A phenylalanine at the end of a helix marks the site on 6-pyruvoyl tetrahydrobiopterin synthase that this antibody Fv is modelled to bind. All structures and outcomes here come from computational prediction, and real binding may differ.

Target: MYKLVSFVAVVVTVHGEVDPVTGMVMNLTDLKEYMEEAIMKPLDHKNLDLDVPYFADIVSTTENVAVYIWENLQKFLPVGVLYKVKVYETDNNIVVYKGE

Starting design: VH: EVQLQESGPSLVKPSQTLSLTCSVTGDSVTFGIWSWIRKFPGNKLEYMGYIAANGKTRYHPSLKSRISITRDTSKNQYYLQLNSVTTEDTATYYCARHNGKYWGQGTSVTVSS VL: DIVLTQSPATLSVTPGDSVSLSCRASQSVGDYLHWYQQKSHESPRLLIKYASESISGIPSRFSGSGSGTDFTLSINSVETEDFGMYFCQQTYTDIDTFGGGTKLEIK

The two are predicted to dock like this:
């Protein structure tokens, strides 16, 4: 019943109004912090089914990992800022989640 | 540098509503997770709840009927309301940001007739 | 509810002693356990996150170990500034819980 998580990459896409001074939707240092808290700390080098509370009752498919990441990042980002979560289980096995 | 500062009354009568403000500088309350935590006499800590960047809230089950956490993004503040207080709500109240690194200095609240 | 039990409740030591503080969870919390110091009239200070990860600005004499249900905060060669309360916190569940604390006091 255990699955070790092995991702190649997670790509997070944000959208919103571009700041005319910086040319960016949001501060990248802050986004990196949120990705660390929402993705890396909970999931990196973890046994999802054993170590991650969300997956105690939910099968840890790549699709459900993408949903988990989406929901976790939403806690750190204003409504409408998170556009897409893309999870690469392999270079050729990719899940894209954009909310509902 | 991120700084949090609690403000509000130091004395509240039983059955009234306790209202506290957390003022945040150096970060925006529209990002991250913003919490209220209290320390009772006798040094017991209780996590009361949070407001997330998306505006959703979660509360300690024992407080769920009495607690409200809200924010005003234009003032960069978030708030605690605790209804129908009793002397058992006497505590030091802290606001804190996610990851546990940034806390306010705490505000002491006594509930007494 | 996950209950965190800290022991001992009070630990009396002489500066220079090395000490270990225990935190036991009522069920596994993985490595979602964090340690705080709180001195009188101060807010809590994060010492260790995720059971064993160091925090920038925290003296290296503080270290953490454990996983699952049994966790230890170690202080190598206690200094006078280390006296105060120590709390563990779990973040495994969406609503956190704290241990009851250990008071570190001068003997």
């Amino acid at each position: 019943m255990y699955k070790l998580v092995s991702f190649v990459a997670v790509v997070v896409t944000v959208h919103g109004e571009v700041d005319p001074v910086t040319g960016m939707v949001m501060n990248l240092t802050d986004l990196k912090e949120y990705m660390e808290e929402a993705i890396m700390k909970p999931l990196d080098h973890k046994n999802l089914d054993l170590d991650v509370p969300y997956f105690a009752d939910i099968v840890s498919t790549t699709e459900n990992v993408a949903v988990y990441i989406w929901e976790n990042l939403q806690k750190f980002l204003p409504v409408g800022v998170l556009y897409k979560v893309k999870v690469y289980e392999t270079d050729n096995n990719i899940v894209v989640y954009k909310g509902e | 540098e991120v700084q949090l500062q609690e403000s509000g009354p130091s004395l509240v009568k039983p059955s009234q509503t306790l209202s506290l403000t957390c003022s945040v500088t150096g970060d925006s309350v529209t990002f991250g997770i913003w919490s209220w935590i209290r320390k009772f006499p006798g040094n017991k800590l209780e996590y009361m709840g949070y407001i997330a960047a998306n505006g959703k809230t979660r509360y300690h089950p024992s407080l769920k009927s009495r607690i409200s956490i809200t924010r005003d993004t234009s003032k960069n503040q978030y708030y605690l309301q605790l209804n129908s207080v009793t002397t058992e709500d006497t505590a030091t109240y802290y606001c804190a940001r996610h990851n546990g690194k940034y806390w306010g200095q705490g505000t002491s609240v006594t509930v007494s007739s | 509810d996950i209950v965190l039990t800290q022991s001992p409740a009070t630990l009396s030591v002489t500066p220079g002693d090395s000490v270990s503080l225990s935190c036991r969870a009522s069920q596994s919390v993985g490595d979602y356990l964090h340690w705080y110091q709180q001195k009188s009239h101060e807010s809590p200070r994060l010492l260790i996150k995720y059971a064993s990860e160091s925090i920038s600005g925290i003296p290296s004499r503080f270290s953490g170990s454990g996983s699952g249900t049994d966790f230890t905060l170690s202080i190598n060669s206690v200094e006078t500034e280390d006296f105060g309360m120590y709390f563990c916190q779990q973040t495994y569940t969406d609503i956190d819980t704290f241990g009851g604390g250990t008071k570190l006091e001068i003997k």

Numbering is sequential along each chain. Binder residues carry HC (heavy chain) or LC (light chain), and unprefixed residues belong to the target. At the start, HC CDR-H1 and CDR-H2 meet the phenylalanine, F76, and its neighbours from Q74 to P78. CDR-H3 faces E33 and Y34, while the light chain reaches K41, K46, P53 and K75. Each step is compared with the current lead, initially the starting design.

Step 1 combines HC D27->K and HC H98->T, and the ranking is about the same. The lysine replaces a like-charge approach to D30 with a salt bridge, and HC R97 gains a hydrogen bond to Y34. The small threonine, however, loses the histidine's packing on Y34 and F76. Gains and losses may cancel, and the lead stays.

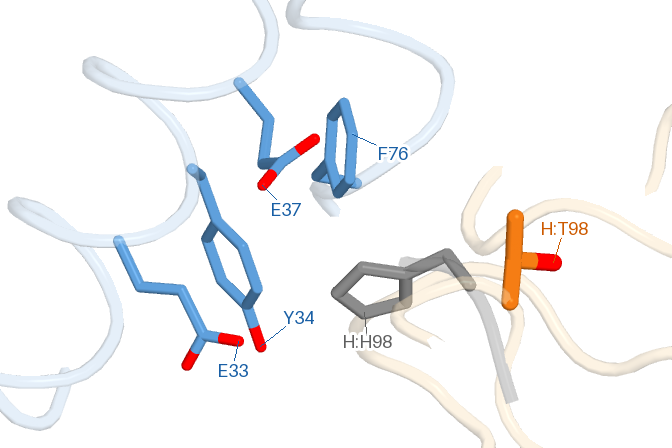
HC H98->T near E33, Y34, E37 and F76, with the old side chain gray, the new one orange and target residues blue. The close-ups each come from a single predicted structure, whose polar contacts are dashed; the text follows the consensus of the predictions, so the two can differ.

Step 2, HC F31->V with HC N99->T, ranks far worse. In the lead, the CDR-H1 phenylalanine lies against M26, Y34, L77 and P78, and the CDR-H3 asparagine hydrogen-bonds to E33. The variant cannot be placed reliably on the target. Valine is plausibly too short to span that hydrophobic patch, though either edit could contribute.

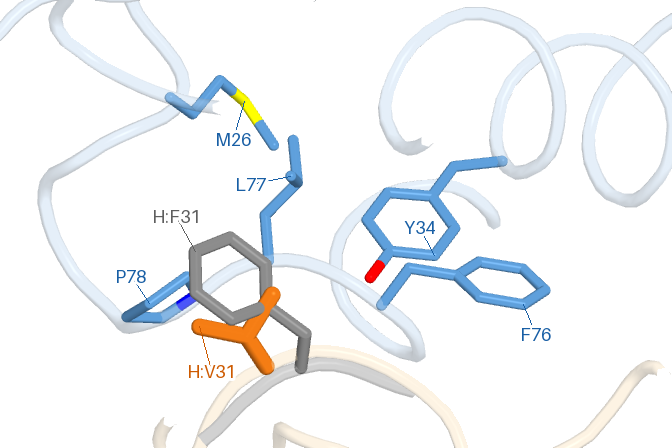
HC F31->V with M26, Y34, F76, L77 and P78.

In step 3, HC G32->Y and LC D31->N make predicted binding weaker. The glycine forms a backbone hydrogen bond with F76, and the aspartate a salt bridge with K46. A ring may crowd the former, and neutral asparagine cannot supply the latter, but the variant's pose is too uncertain to confirm either.

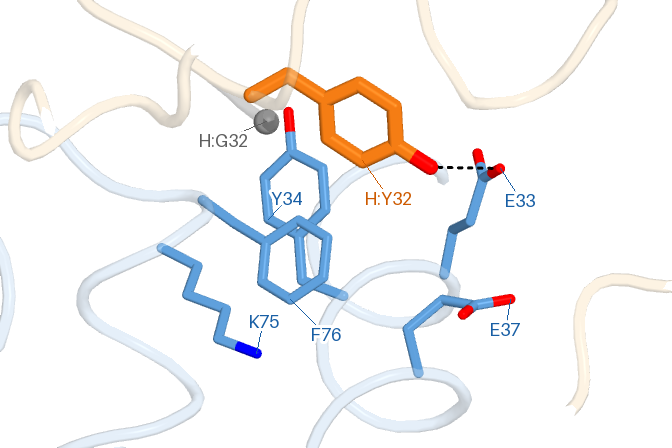
HC G32->Y with E33, Y34, E37, K75 and F76.

Step 4 pairs HC A52->Y with HC A53->N and is expected to reduce affinity sharply. Both CDR-H2 alanines sit close to the target: HC A52 touches K75, while HC A53 hydrogen-bonds backbone to backbone with K75 and nestles against F76 and L77. No dependable pose emerges, suggesting too little room for the larger side chains.

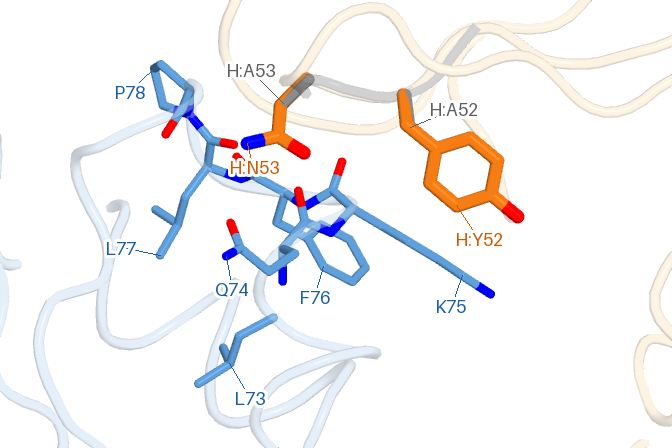
HC A52->Y and HC A53->N, laid onto the earlier design's pose, with L73, Q74, K75, F76, L77 and P78.

With HC F31->A and HC I33->T, step 5 ranks far worse. Alanine removes the ring from the hydrophobic patch, and threonine puts a smaller, polar group where isoleucine rests on K75 and F76. The combined loss of nonpolar surface may explain why the model finds no settled arrangement.

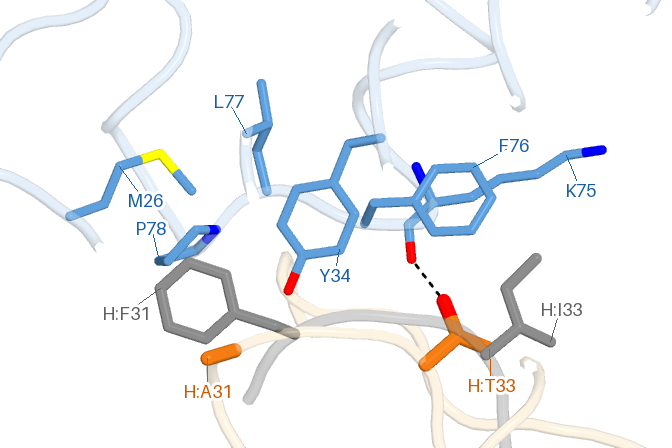
HC F31->A and HC I33->T with M26, Y34, K75, F76, L77 and P78.

Step 6 introduces HC I33->W and HC A52->V, and predicted binding is weaker. Both original residues contact K75, and the isoleucine also meets F76. The replacements remain hydrophobic but add bulk, so crowding is a reasonable inference, although the new contacts are unresolved.

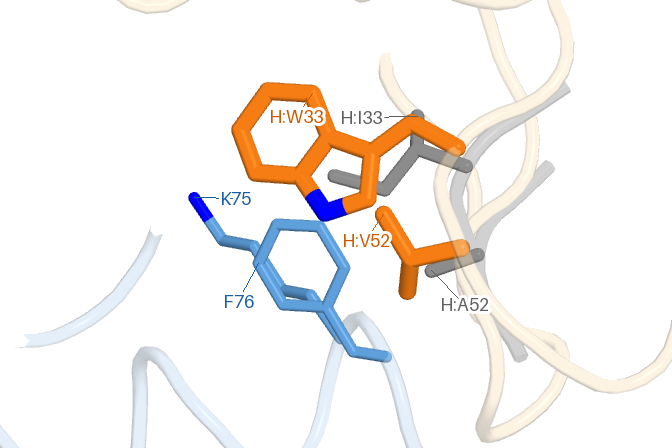
HC I33->W and HC A52->V, laid onto the earlier design's pose, with K75 and F76.

Step 7, HC A53->L with LC Y50->N, ranks far below the lead. Leucine enlarges the residue beside the backbone bond to K75, while asparagine removes a CDR-L2 ring that lies against K41. The pose becomes uncertain, and the two effects cannot be separated.

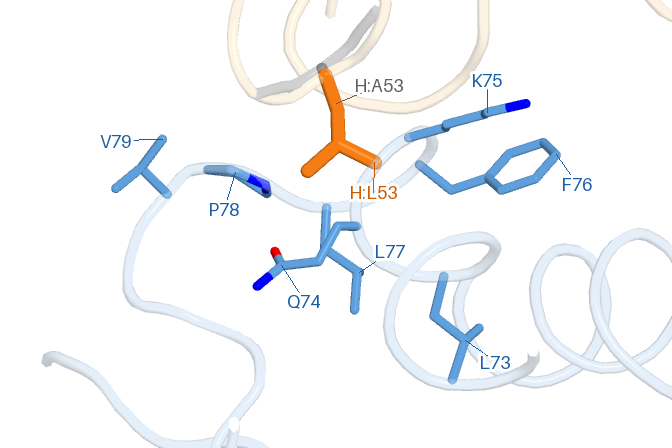
HC A53->L, laid onto the earlier design's pose, with L73, Q74, K75, F76, L77, P78 and V79.

The edits of step 8, HC F31->M and HC N99->P, are expected to reduce affinity. Methionine is hydrophobic but lacks the flat ring that covers the patch around Y34 and L77. Proline cannot reproduce the asparagine's hydrogen bond to E33 and may reshape CDR-H3. Again, the binder has no reliable placement.

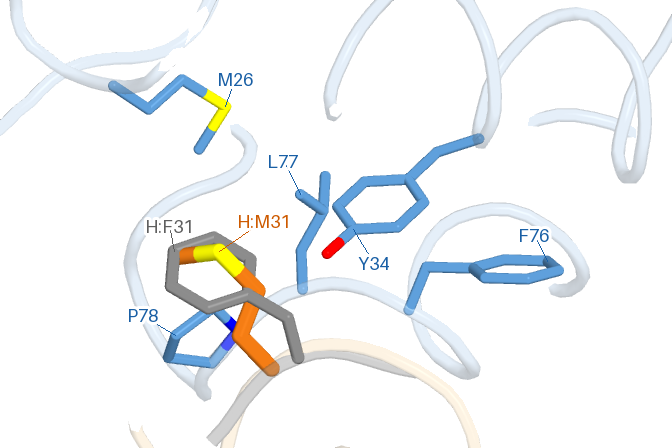
HC F31->M with M26, Y34, F76, L77 and P78.

Step 9 makes the single edit HC F31->L, and predicted binding is much weaker. Even this conservative change leaves the complex poorly defined. Hydrophobicity alone therefore seems insufficient: the patch formed by M26, Y34, L77 and P78 appears to suit the breadth of an aromatic ring.

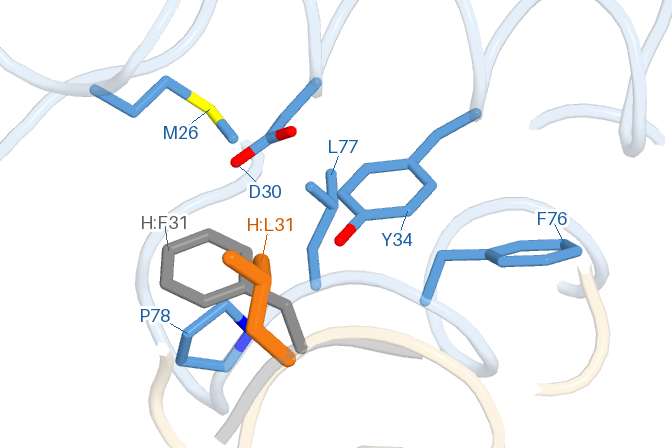
HC F31->L with M26, D30, Y34, F76, L77 and P78.

Step 10, HC A53->S alone, ranks far worse. Serine adds only a hydroxyl, yet no convincing pose remains. Beside F76 and L77, that group may be both cramped and short of a polar partner, which could disturb the backbone bond to K75.

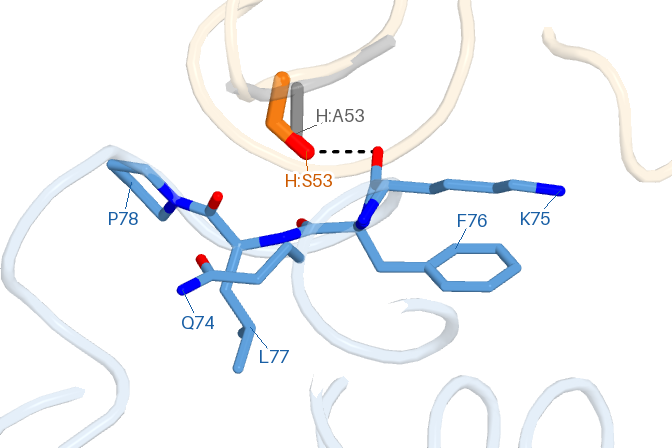
HC A53->S with Q74, K75, F76, L77 and P78.

In step 11, HC N54->D and HC H98->W are expected to enhance affinity. Tryptophan keeps the histidine's contacts with Y34 and F76 and extends to E33 and E37. Aspartate still touches Q74 but loses the asparagine's hydrogen bond to its backbone. The larger ring is the likelier source of the gain, although neither edit is tested alone. Both enter the current lead.

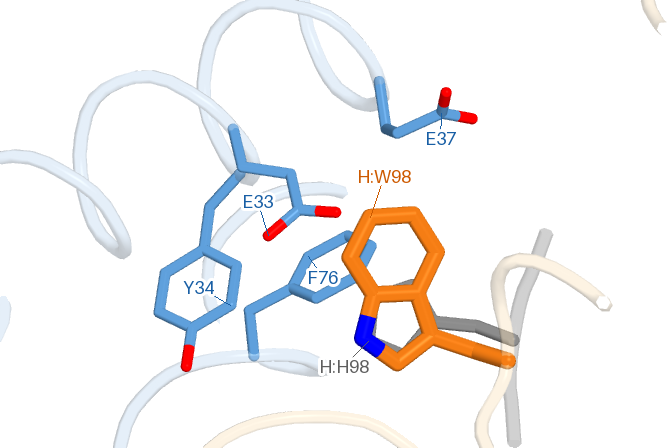
HC H98->W with E33, Y34, E37 and F76.

Step 12 combines HC F31->R with LC Y92->V and ranks worse. Arginine forms a salt bridge with D30 and still touches Y34 and P78, but gives up M26 and L77. In CDR-L3, valine loses the tyrosine's contact with P53. The new charge pair apparently does not repay the lost packing.

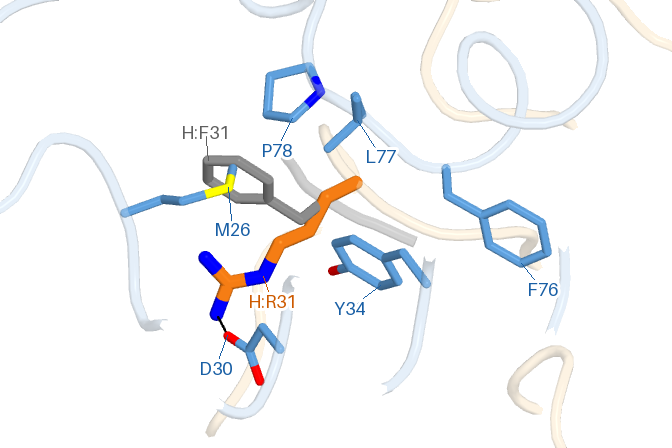
HC F31->R with M26, D30, Y34, F76, L77 and P78.

Step 13 reverses a charge with LC D94->K, leaving predicted binding essentially unchanged. The salt bridge with K75 disappears, and the lysine finds no lasting partner. That bridge seems to contribute little, perhaps because water competes for it. The edit is not kept.

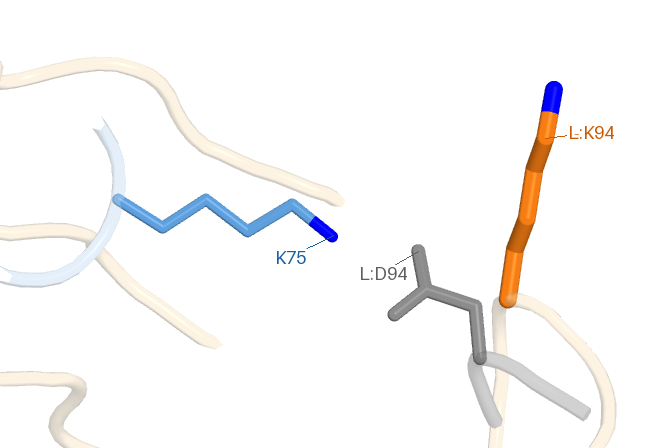
LC D94->K with K75.

With HC Y50->T and HC A53->V in step 14, predicted binding is much weaker. The tyrosine only grazes K75, whereas the alanine is tucked against F76, L77 and P78. The variant's placement is unreliable. Earlier results make the branched valine the stronger suspect, but this pair does not isolate it.

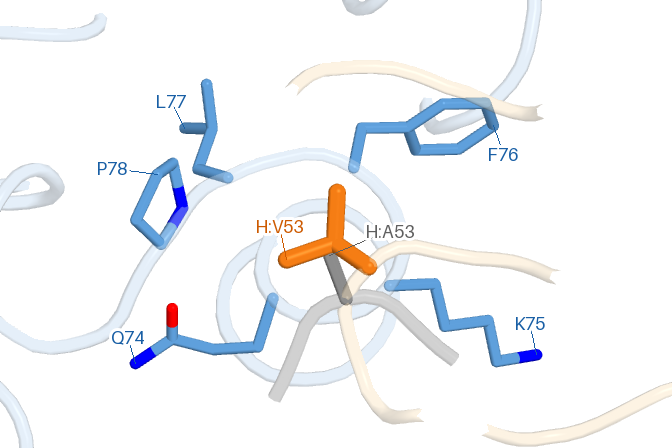
HC A53->V with Q74, K75, F76, L77 and P78.

Step 15, LC G30->V, ranks better. The CDR-L1 glycine makes no persistent contact, while valine reaches K46 and D51. It probably fills unused space against the nonpolar portions of these charged residues. As the only edit, it accounts for the gain and joins the current lead.

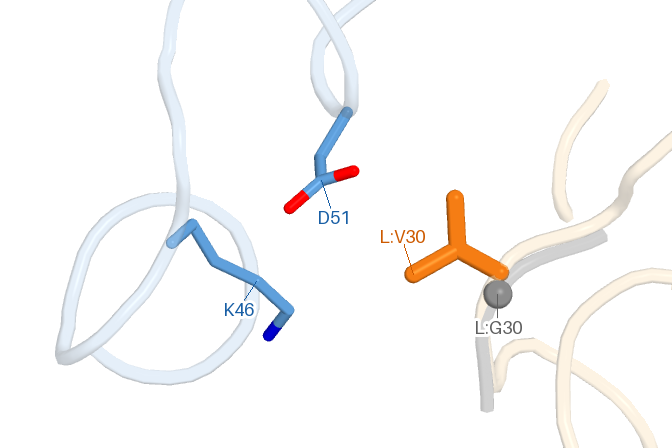
LC G30->V with K46 and D51.

Step 16 pairs HC N99->D with LC Y32->R and is expected to enhance affinity. In the lead, the tyrosine merely brushes K41 and P42; arginine instead forms a salt bridge with E37. Aspartate loses the hydrogen bond to E33, and that glutamate also loses its salt bridge with HC R97 and its contact with HC W98. The E37 pairing plausibly outweighs these losses, though the edits are not separated. Both are carried forward.

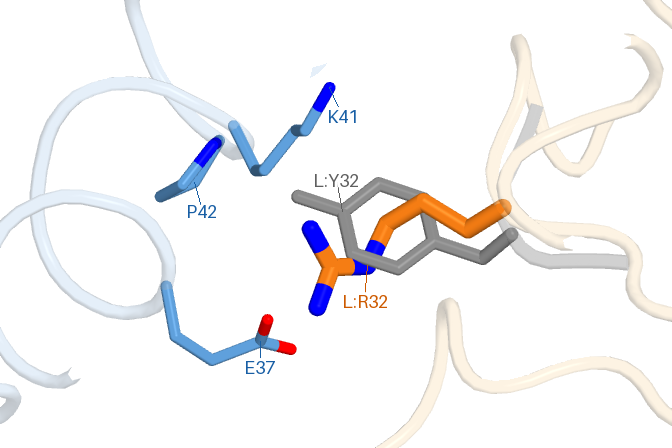
LC Y32->R with E37, K41 and P42.

Step 17 applies HC A53->V by itself, and the design ranks far worse. The pose is no longer well defined, so valine is disruptive without any accompanying edit. As with serine, asparagine and leucine, the simplest reading is that the backbone bond to K75 leaves little room for more than a methyl group beside F76 and L77.

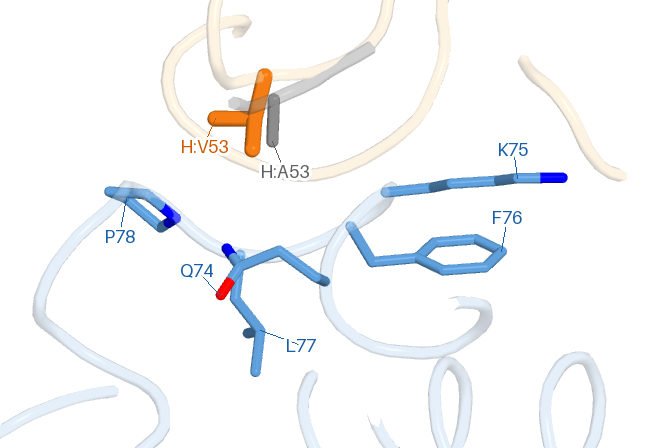
HC A53->V with Q74, K75, F76, L77 and P78.

In step 18, HC G32->K and LC Y92->Q leave the ranking roughly level. Lysine preserves the backbone bond with F76, forms a salt bridge with D30 and touches Y34, but HC F31 and HC W98 both lose contact with Y34. Glutamine retains the tyrosine's hydrogen bond to the D51 backbone and its contact with P53, while losing the packing on D51. Glycine is thus not essential at HC position 32, but the exchange brings no clear gain and the lead stays.

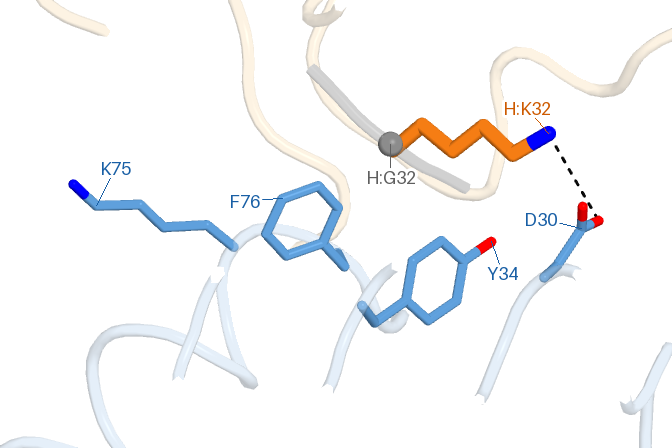
HC G32->K with D30, Y34, K75 and F76.

The best design is the lead from step 16, carrying HC N54->D, HC H98->W, HC N99->D, LC G30->V and LC Y32->R. It ranks far better than the start, and its interface is predicted with confidence.

Final design: VH: EVQLQESGPSLVKPSQTLSLTCSVTGDSVTFGIWSWIRKFPGNKLEYMGYIAADGKTRYHPSLKSRISITRDTSKNQYYLQLNSVTTEDTATYYCARWDGKYWGQGTSVTVSS VL: DIVLTQSPATLSVTPGDSVSLSCRASQSVVDRLHWYQQKSHESPRLLIKYASESISGIPSRFSGSGSGTDFTLSINSVETEDFGMYFCQQTYTDIDTFGGGTKLEIK

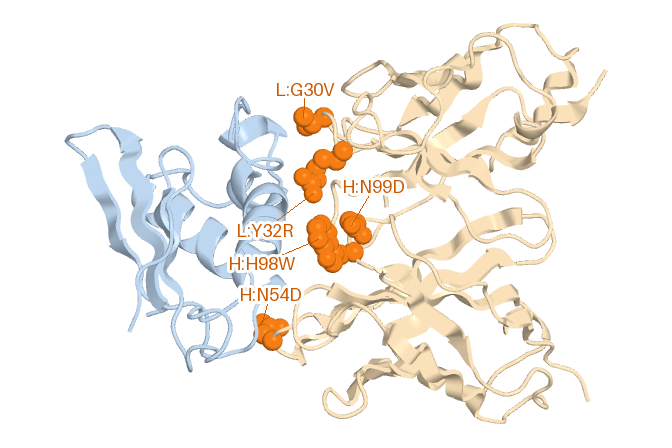
The whole final complex, with the target pale blue, the binder pale orange and side chains that differ from the start as orange spheres.

The predictions favor a close-fitting heavy-chain core, with backbone hydrogen bonds from HC G32 to F76 and from HC A53 to K75. HC position 53 is best left as alanine, and HC position 31 as phenylalanine over M26, Y34, L77 and P78. HC I33 and HC A52 complete the fit around K75, though the evidence for them comes only from paired edits. Around this core, the predictions favor a large aromatic at HC position 98 against Y34, E37 and F76, a compact hydrophobic residue at LC position 30 against K46 and D51, and a long positive side chain at LC position 32 facing E37. Of these, only the valine at LC position 30 is tested alone.

Charge pairs vary in their predicted value. LC D31 and LC E53 keep their bridges to K46 and K41, but the LC D94 bridge to K75 appears dispensable, and no variant that adds a bridge to D30 ranks better. The changes to avoid are enlarging HC A53, even by a hydroxyl, replacing the HC F31 ring, and giving up core packing in exchange for a salt bridge.